# Editing a nanobody against a helical Fusobacterium protein

The target is a crAss001_48 related protein from Fusobacterium, or possibly one domain of it, and the binder is a nanobody.

Target sequence: MEHIKRMETELAELEERIQKAQYFLKKELSEPKFTDEIQRMELSCQIEYMINYARILKDRITYDTKKLNV

Starting nanobody: QVQLQESGGGLVQAGGSLRLSCAASGSIDDLNSMGWYRQAPGKEREFVATIAWGGITTYADSVKGRFTISRDNAKNTVYLQMNSLKPEDTAVYYCAVSRVYYTDSADDVDYWGQGTQVTVSS

Backbone model:
């Protein structure tokens, strides 16, 4: 139970970071103020890894929750 | 592959309220945000509101303070509570879902609903 709540908290924090990063990258792609092309490419790659991490956390939360209810 | 079922539109007097619903089904595991766009006759489809999986919301300036988006993750359903409606809110409202977490543009949308008419009379 407590590890599921910890994962839910971690997921919420991760998803907030993903959303803020996508917003920042979208603005910088439209009108660069702080980043060059290499930095934007690296951030884009980082975001993809963060999204994959979030997907796995969702899967683990779902599985562990089902396991407790049966 | 993804089905969107919208409901809740209709006719209402200015100052009134409506609540829209959109349920997503099918291959939805990769979807990370849901939201609403609207299109008035003769205008382009415009962003209204989105909610990311974790509950973070984004609103168009024109609806802030009047509209509230929410999501029931267990039902894969998004709701739009529309209060203090104005005639300018008259449009077809489209449910939208996306693989990205942040969206304020139709270009980010992966699947669209059929649309539901909202008409606000003065």
């Amino acid at each position: 139970m407590e590890h599921i709540k910890r994962m839910e908290t971690e997921l919420a924090e991760l998803e907030e970071r993903i959303q803020k990063a996508q917003y920042f990258l979208k603005k910088e792609l439209s009108e660069p103020k702080f980043t060059d092309e290499i930095q934007r490419m690296e951030l884009s790659c980082q975001i993809e890894y963060m999204i994959n991490y979030a997907r796995i956390l969702k899967d683990r939360i779902t599985y562990d929750t089902k396991k407790l209810n049966v | 592959q993804v089905q969107l079922q919208e409901s809740g539109g209709g006719l209402v007097q200015a100052g009134g309220s409506l609540r829209l619903s959109c349920a997503a089904s099918g291959s939805i595991d990769d979807l990370n945000s849901m939201g609403w766009y609207r299109q008035a006759p003769g205008k382009e489809r415009e962003f209204v509101a989105t909610i990311a999986w974790g509950g973070i919301t984004t609103y168009a300036d024109s609806v802030k303070g009047r509209f509230t988006i929410s999501r029931d993750n267990a039902k894969n359903t998004v709701y739009l509570q529309m209060n203090s409606l104005k005639p300018e809110d008259t449009a077809v409202y489209y449910c939208a879902v996306s693989r990205v977490y942040y969206t304020d543009s139709a270009d980010d949308v992966d699947y669209w609903g059929q649309g539901t008419q909202v008409t606000v009379s003065s």

The site lies on the target's helices. One stretch supplies L11, A12, E15, E16, I18, Q19, Q22, Y23 and K26, and another supplies E48, I51, A54, R55 and K58, so the surface mixes nonpolar, polar and charged side chains. All structures and binding effects here are computed and would need experiments to confirm them.

Each step edits the nanobody's binding loops (CDR1, CDR2 or CDR3) and compares the result with the running best. Numbering is sequential along each chain, with no antibody scheme applied, and residues belong to the binder unless labelled as the target's.

## 1. A52→G, V100→N and Y101→F

Consider A52→G in CDR2 with V100→N and Y101→F in CDR3. The starting design cannot be placed reliably on the target, so what its residues touch is unknown. Relative to that design, predicted affinity is lowered.

The variant has no dependable pose either, and the loss cannot be assigned to any one edit. The start remains the running best.

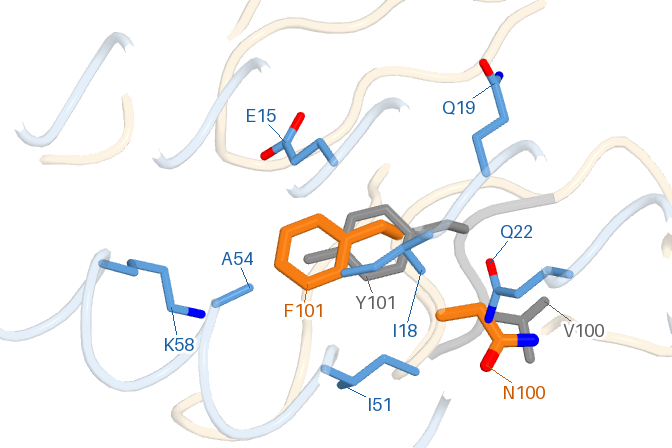
Y101→F and V100→N with target E15, I18, Q22 and I51, showing old side chains in gray, new ones in orange and target residues in blue. These views use one predicted model apiece and draw its polar contacts as dashes; the text counts only contacts that most of the models share.

## 2. Y102→R

Y102→R replaces a CDR3 aromatic ring, whose partners are unknown, with a flexible, positively charged side chain. Swapped into the running best, it leaves predicted binding about the same.

The pose stays uncertain, with no sign that the charge finds a useful partner, and the edit is dropped.

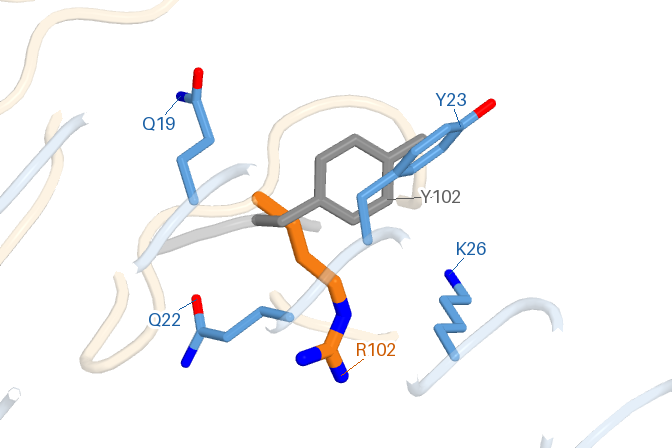
Y102→R with target Q19, Q22, Y23 and K26.

## 3. Y101→E

Y101→E puts a negatively charged glutamate in place of the neighbouring tyrosine. The computed verdict is detrimental.

Because this edit comes alone, it suggests that position 101 benefits from a ring or tolerates an acid poorly. There are no reliable contacts to separate those readings. Y101 stays.

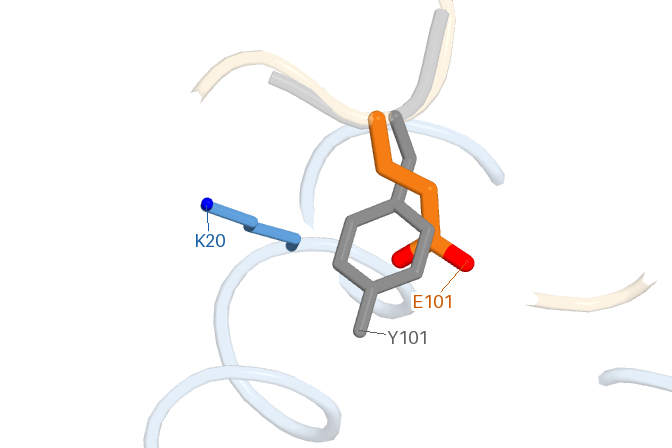
Y101→E with target K20, the old binder laid onto the new pose.

## 4. Y101→A, Y102→D and D108→W

Y101→A and Y102→D remove two adjacent rings, while D108→W adds a larger one later in CDR3. Applied together, they are predicted to be detrimental to binding.

The tyrosines may offer something a tryptophan elsewhere cannot replace, though no firm pose supports that idea. None of the edits is kept.

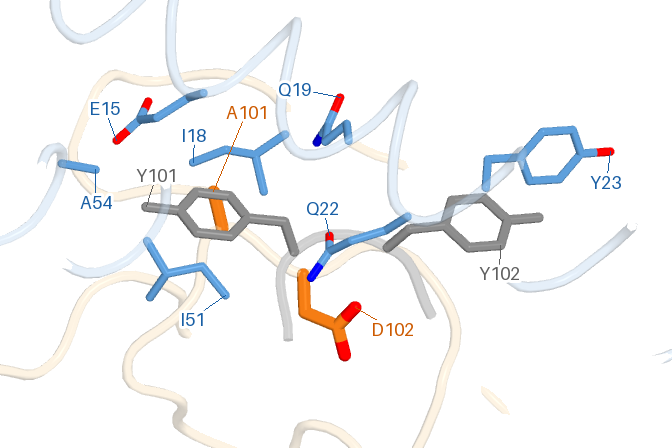
Y101→A and Y102→D with target E15, I18, Q19, Q22 and Y23.

## 5. I56→S, V100→I and Y101→F

I56→S makes a CDR2 side chain small and polar, V100→I adds a carbon, and Y101→F removes a hydroxyl. After these edits, the nanobody is expected to bind more loosely.

The serine is the largest chemical change, but nothing isolates it and the placement is unresolved. The running best is unchanged.

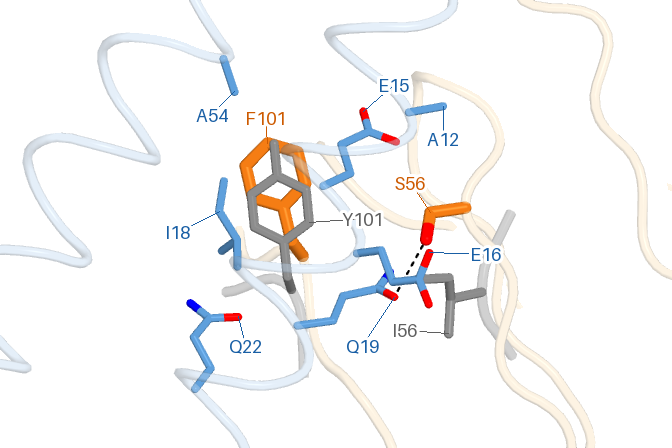
Y101→F and I56→S with target A12, E15, E16, I18 and Q19.

## 6. Y101→Q and D104→T

Consider Y101→Q, which trades the ring for an amide, and D104→T, which removes a negative charge from CDR3. Modelled affinity falls relative to the running best.

This echoes the earlier losses of the ring at 101, although D104→T could contribute too. Both are set aside.

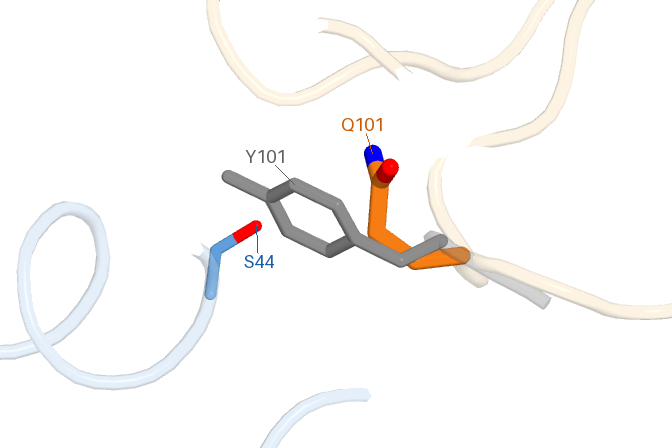
Y101→Q with target S44, the old binder laid onto the new pose.

## 7. I56→T, V100→N and Y101→F

V100→N and Y101→F return, now with I56→T, which keeps a branched side chain but makes it polar. Swapped into the running best, the trio makes little difference to predicted binding.

Only the CDR2 edit separates this from step 1, so that loop appears to matter, though no trustworthy contacts show how. The starting design stays.

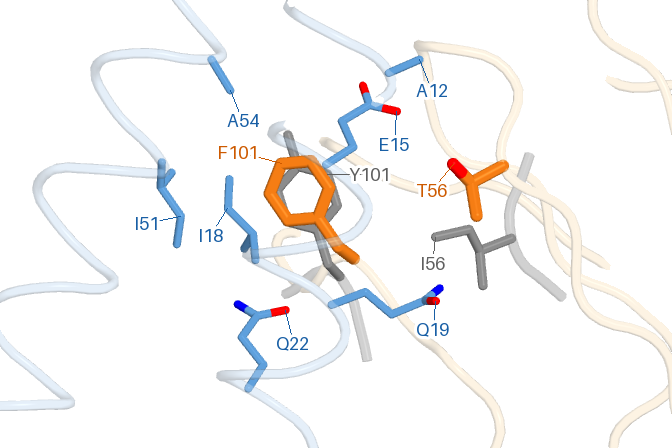
Y101→F and I56→T with target A12, E15, I18, Q19 and I51.

## 8. D30→L and D104→Y

D30→L in CDR1 and D104→Y in CDR3 exchange two acids for larger, uncharged side chains. The prediction for this variant comes out detrimental.

Extra nonpolar surface generally helps only when it has somewhere to sit, and this variant finds no clear placement. Both aspartates remain.

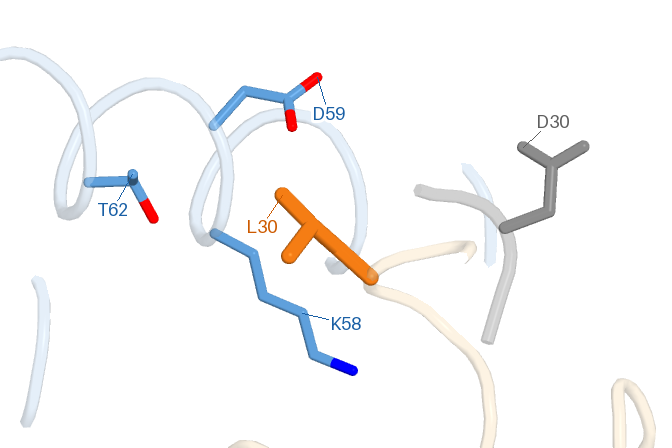
D30→L with target K58, D59 and T62, the old binder laid onto the new pose.

## 9. Y101→G and D104→E

Y101→G removes a side chain entirely, and D104→E lengthens an acid by one carbon. Applied to this binder, the pair is predicted to harm binding.

Glycine could cost both contact area and loop stiffness, but that is an inference from chemistry alone. Neither edit carries forward.

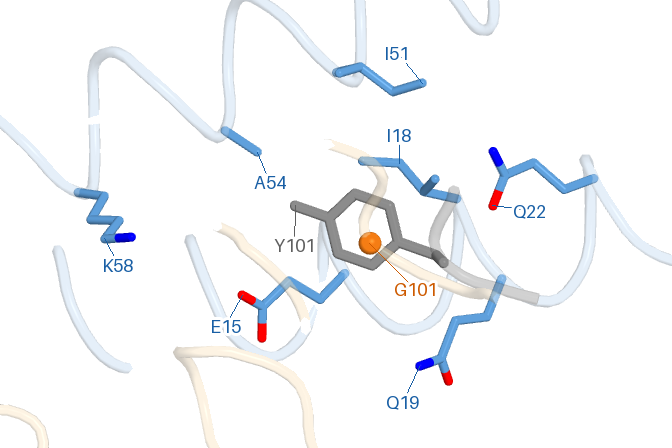
Y101→G with target E15, I18, Q19, I51 and A54.

## 10. N32→T

N32→T exchanges one small polar residue for another in CDR1. After the edit, the nanobody is expected to bind much as before.

T32 makes no consistent contact with the target, which fits the lack of effect. N32 is retained.

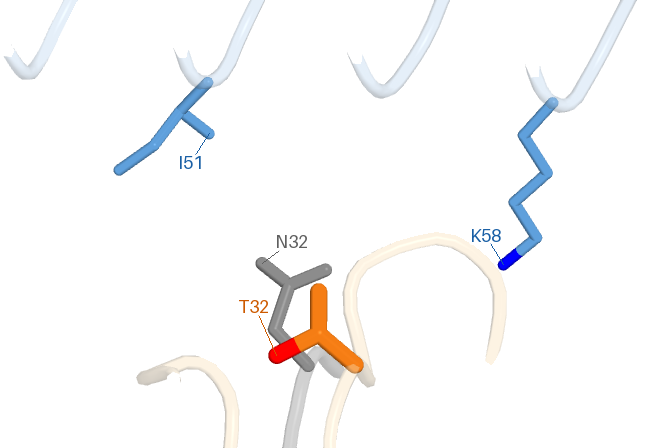
N32→T with target I51 and K58.

## 11. I56→R

Consider I56→R, which turns a compact nonpolar CDR2 residue into a long, positively charged one. Predicted affinity is neither clearly raised nor lowered.

Arginine can pair with acids, and the target has several, but no settled pose emerges. The edit is left behind.

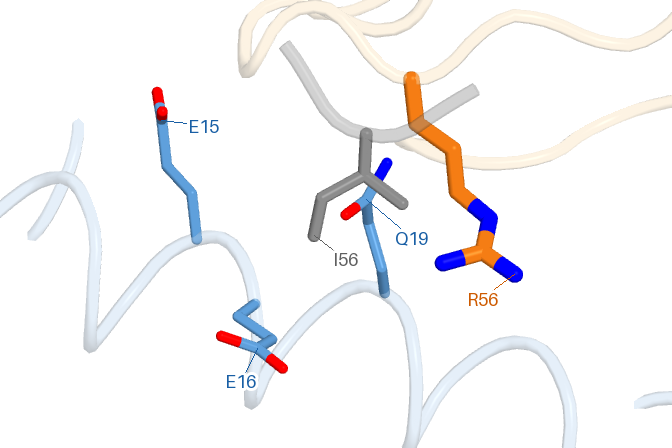
I56→R with target E15, E16 and Q19.

## 12. I56→S, Y101→F and Y102→W

I56→S and Y101→F now come with Y102→W, which enlarges the second aromatic side chain. Swapped into the running best, they impair modelled binding.

Step 5 shares both the first two edits and the outcome, but neither variant has contacts firm enough to explain it. The start is still the running best.

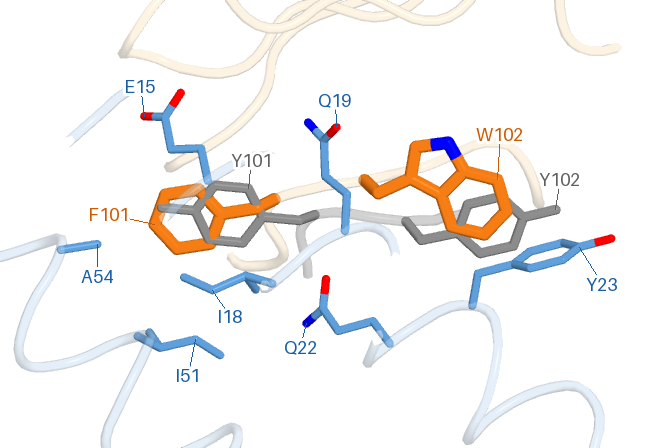
Y101→F and Y102→W with target I18, Q19, Q22, Y23 and I51.

## 13. D29→E and V100→L

D29→E in CDR1 and V100→L in CDR3 each add a carbon while preserving chemical character. Neither old residue has known partners. The computed verdict is beneficial, and this becomes the running best.

The nanobody now has a defined pose, with L100 resting against target Q22 and E29 making no lasting contact. Leucine's longer reach may help seat CDR3, although the two edits are not tested separately.

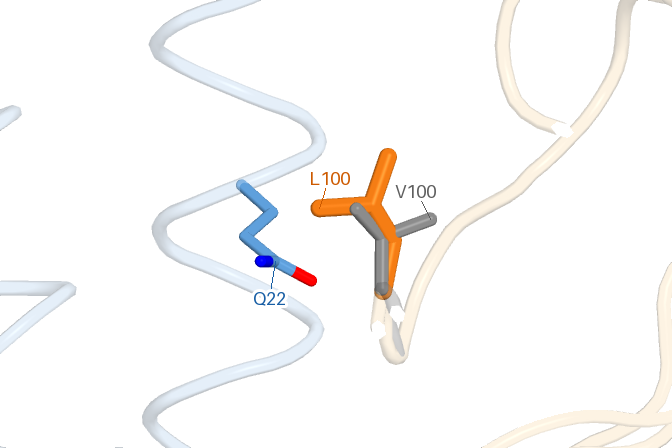
V100→L with target Q22.

## 14. D30→M, G54→A and Y101→F

D30→M, G54→A and Y101→F place one edit in each loop. Beforehand, D30 only grazes target R55, and G54 only grazes target E15. Y101 lies against target E15, I18, Q19 and I51, hydrogen-bonding to target E15 through its side chain and to target Q19 and Q22 through its backbone. Together, the edits are predicted to be strongly beneficial, and all three join the running best.

M30 has no stable contact. A54 nestles against target A12 and E15. F101 sits among target E15, I18, I51 and A54, keeping the backbone bond to target Q22 but losing touch with target Q19. Meanwhile, A52 meets target E15, and the binder's W53, A54 and I56 all gain backbone hydrogen bonds to that glutamate.

Plausibly, removing the tyrosine hydroxyl frees target E15 to engage CDR2, while alanine steadies that loop. No single edit can take the credit, and Y101→F brought no gain in its earlier combinations.

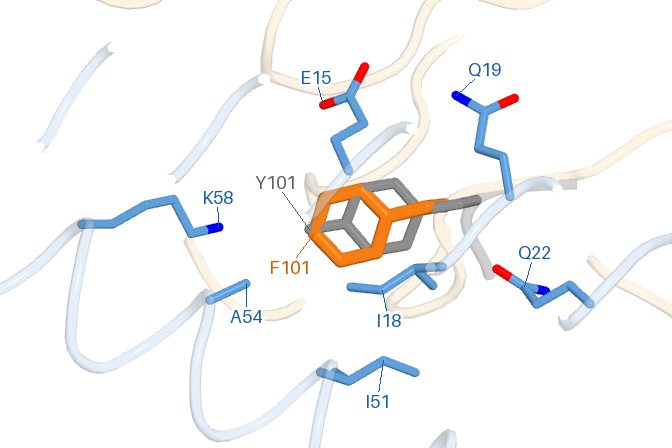
Y101→F with target E15, I18, Q19, Q22, I51 and A54.

## 15. A52→G

A52→G removes the methyl group of a residue that leans on target E15. After the edit, the nanobody is expected to bind tighter, making this the running best.

G52 only brushes target E15 and Q19, and I56 loses its backbone bond to target E15. However, F101 gains both close contact and a backbone hydrogen bond with target Q19. The smaller residue may let the loops settle more snugly on the helix. The same edit was part of a losing set in step 1, so its value may depend on its neighbours.

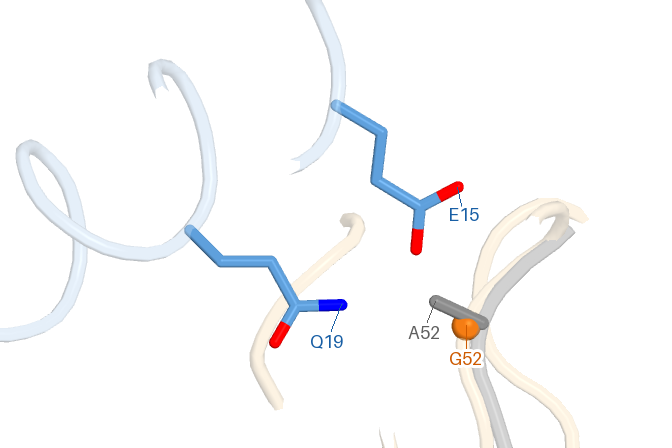
A52→G with target E15 and Q19.

## 16. W53→Q, R99→K and Y102→Q

Consider W53→Q, R99→K and Y102→Q. W53 lies against target L11 and K58, with a backbone bond to target E15. R99 forms a salt bridge with target E48. Y102 covers target Q19, Q22 and Y23, with a backbone bond to target Q22. With the edits, predicted affinity drops sharply.

The nanobody adopts a different pose. Q53 meets target C45 and makes a backbone bond to target E48, while K99 and Q102 merely skim target L29 and Q22, respectively. Losing two broad rings and arginine's pairing geometry probably removes too much support, though their shares are unknown. The edits are discarded.

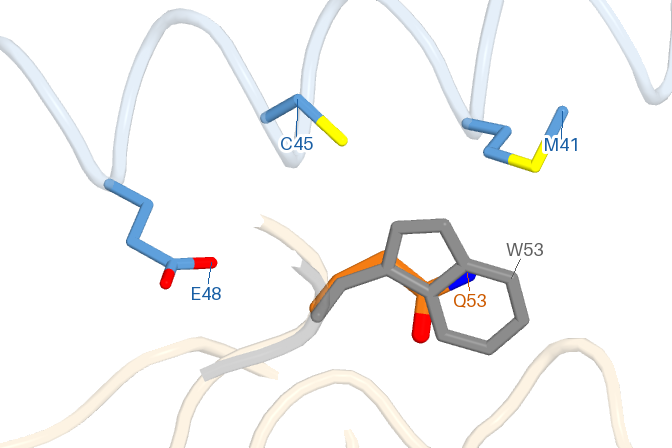
W53→Q with target M41, C45 and E48, the old binder laid onto the new pose.

## 17. R99→V, L100→W and S105→T

R99→V, L100→W and S105→T all fall in CDR3, where R99 pairs with target E48, L100 rests on target Q22 and S105 lightly touches target K26. Swapped into the running best, they severely impair predicted binding.

The pose shifts. W100 lies against target L29, R40 and M41, with a backbone bond to target S44. V99 and T105 hold no steady contacts, and F101 no longer presses against target Q19. The lost salt bridge and added bulk may both dislodge the loop, and tryptophan's new contacts evidently do not compensate. The running best stands.

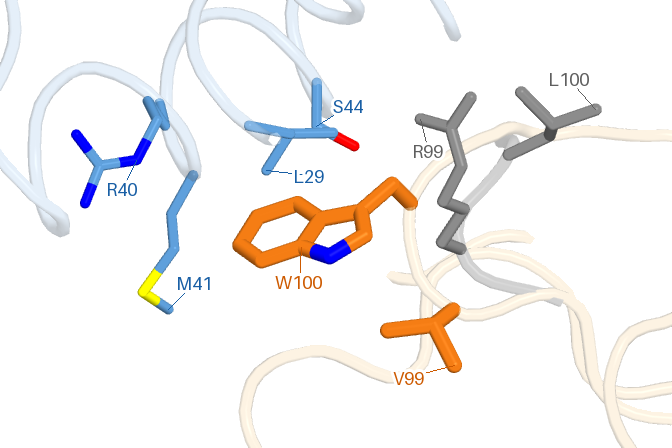
L100→W and R99→V with target L29, R40, M41 and S44, the old binder laid onto the new pose.

## 18. F101→Q

F101→Q puts a polar amide in place of a ring that contacts target E15, I18, Q19, I51 and A54, at a position with backbone bonds to target Q19 and Q22. The computed verdict is strongly detrimental, so F101 stays.

This one change leaves the nanobody without a reliable pose. Glutamine has the same backbone groups, so the likely explanation is that the ring fills a nonpolar patch and holds those groups where they can bond.

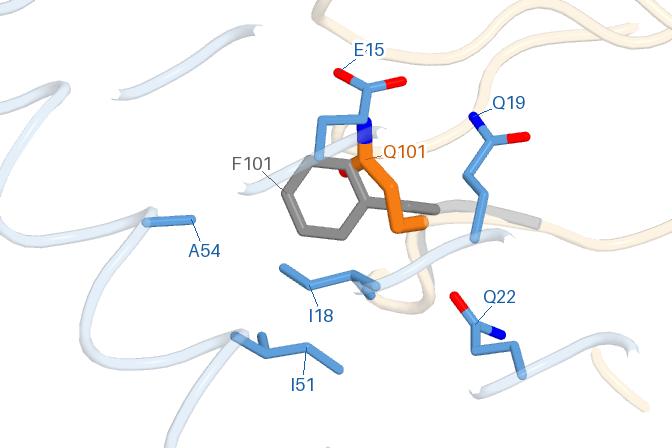
F101→Q with target E15, I18, Q19, I51 and A54, the variant laid onto the earlier design's pose.

## 19. L100→H and F101→K

L100→H makes the residue beside target Q22 more polar, and F101→K replaces the ring lying against target I18, I51 and A54 with a charged chain. Applied to this binder, the pair is predicted to be highly detrimental, and neither is kept.

Again no convincing pose remains. Burying lysine's charge in a nonpolar patch would be costly, and step 18 suggests that losing the ring could suffice. The histidine's own effect is unknown.

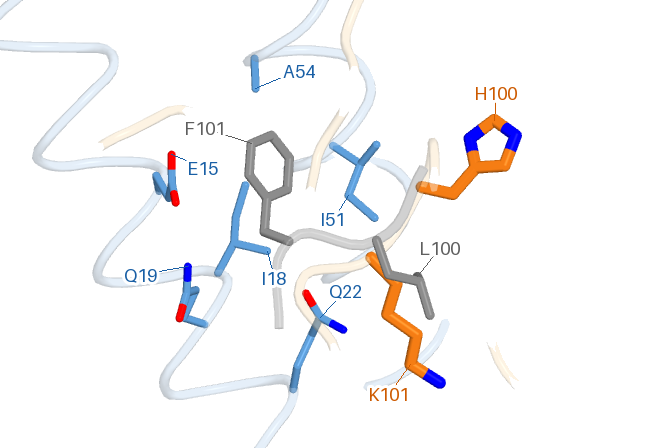
F101→K and L100→H with target I18, Q22, I51 and A54, the variant laid onto the earlier design's pose.

## The overall best design

The best design comes from step 15 and carries D29→E, D30→M, A52→G, G54→A, V100→L and Y101→F. It is predicted to bind far better than the start, with a confidently modelled interface.

Final nanobody: QVQLQESGGGLVQAGGSLRLSCAASGSIEMLNSMGWYRQAPGKEREFVATIGWAGITTYADSVKGRFTISRDNAKNTVYLQMNSLKPEDTAVYYCAVSRLFYTDSADDVDYWGQGTQVTVSS

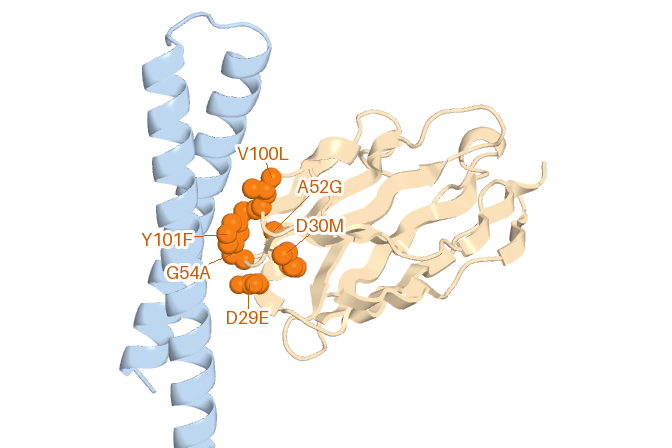
The whole final complex, with the target in pale blue, the binder in pale orange and side chains that differ from the start as orange spheres.

## What this target wants from a binder

Above all, the predictions favor an aromatic ring at binder position 101, where phenylalanine covers target I18, I51 and A54 while its backbone bonds to target Q19 and Q22. The favored design flanks it with a medium-sized nonpolar residue, L100, on target Q22, and a second ring, Y102, across target Q19, Q22 and Y23.

In CDR2, the models favor small residues at 52 and 54, with the backbone at 53 and 54 bonding to target E15. Glycine at 52 is the one gain isolated by a single edit. Larger nonpolar side chains extend the contact, W53 to target L11 and K58, and I56 to target E16 and Q19.

Around this core, the modelled charges are complementary: R99 pairs with target E48, and D104 and D108 with target K26. In the final model, E29 also rests against target R55, and N32 hydrogen-bonds to target K58. None of these is tested alone in that pose.

The predictions argue against small, polar or charged residues at 101. They also disfavor combinations that strip the rings from 53 and 102, or that remove the charge at 99 while crowding 100 with a bulky side chain.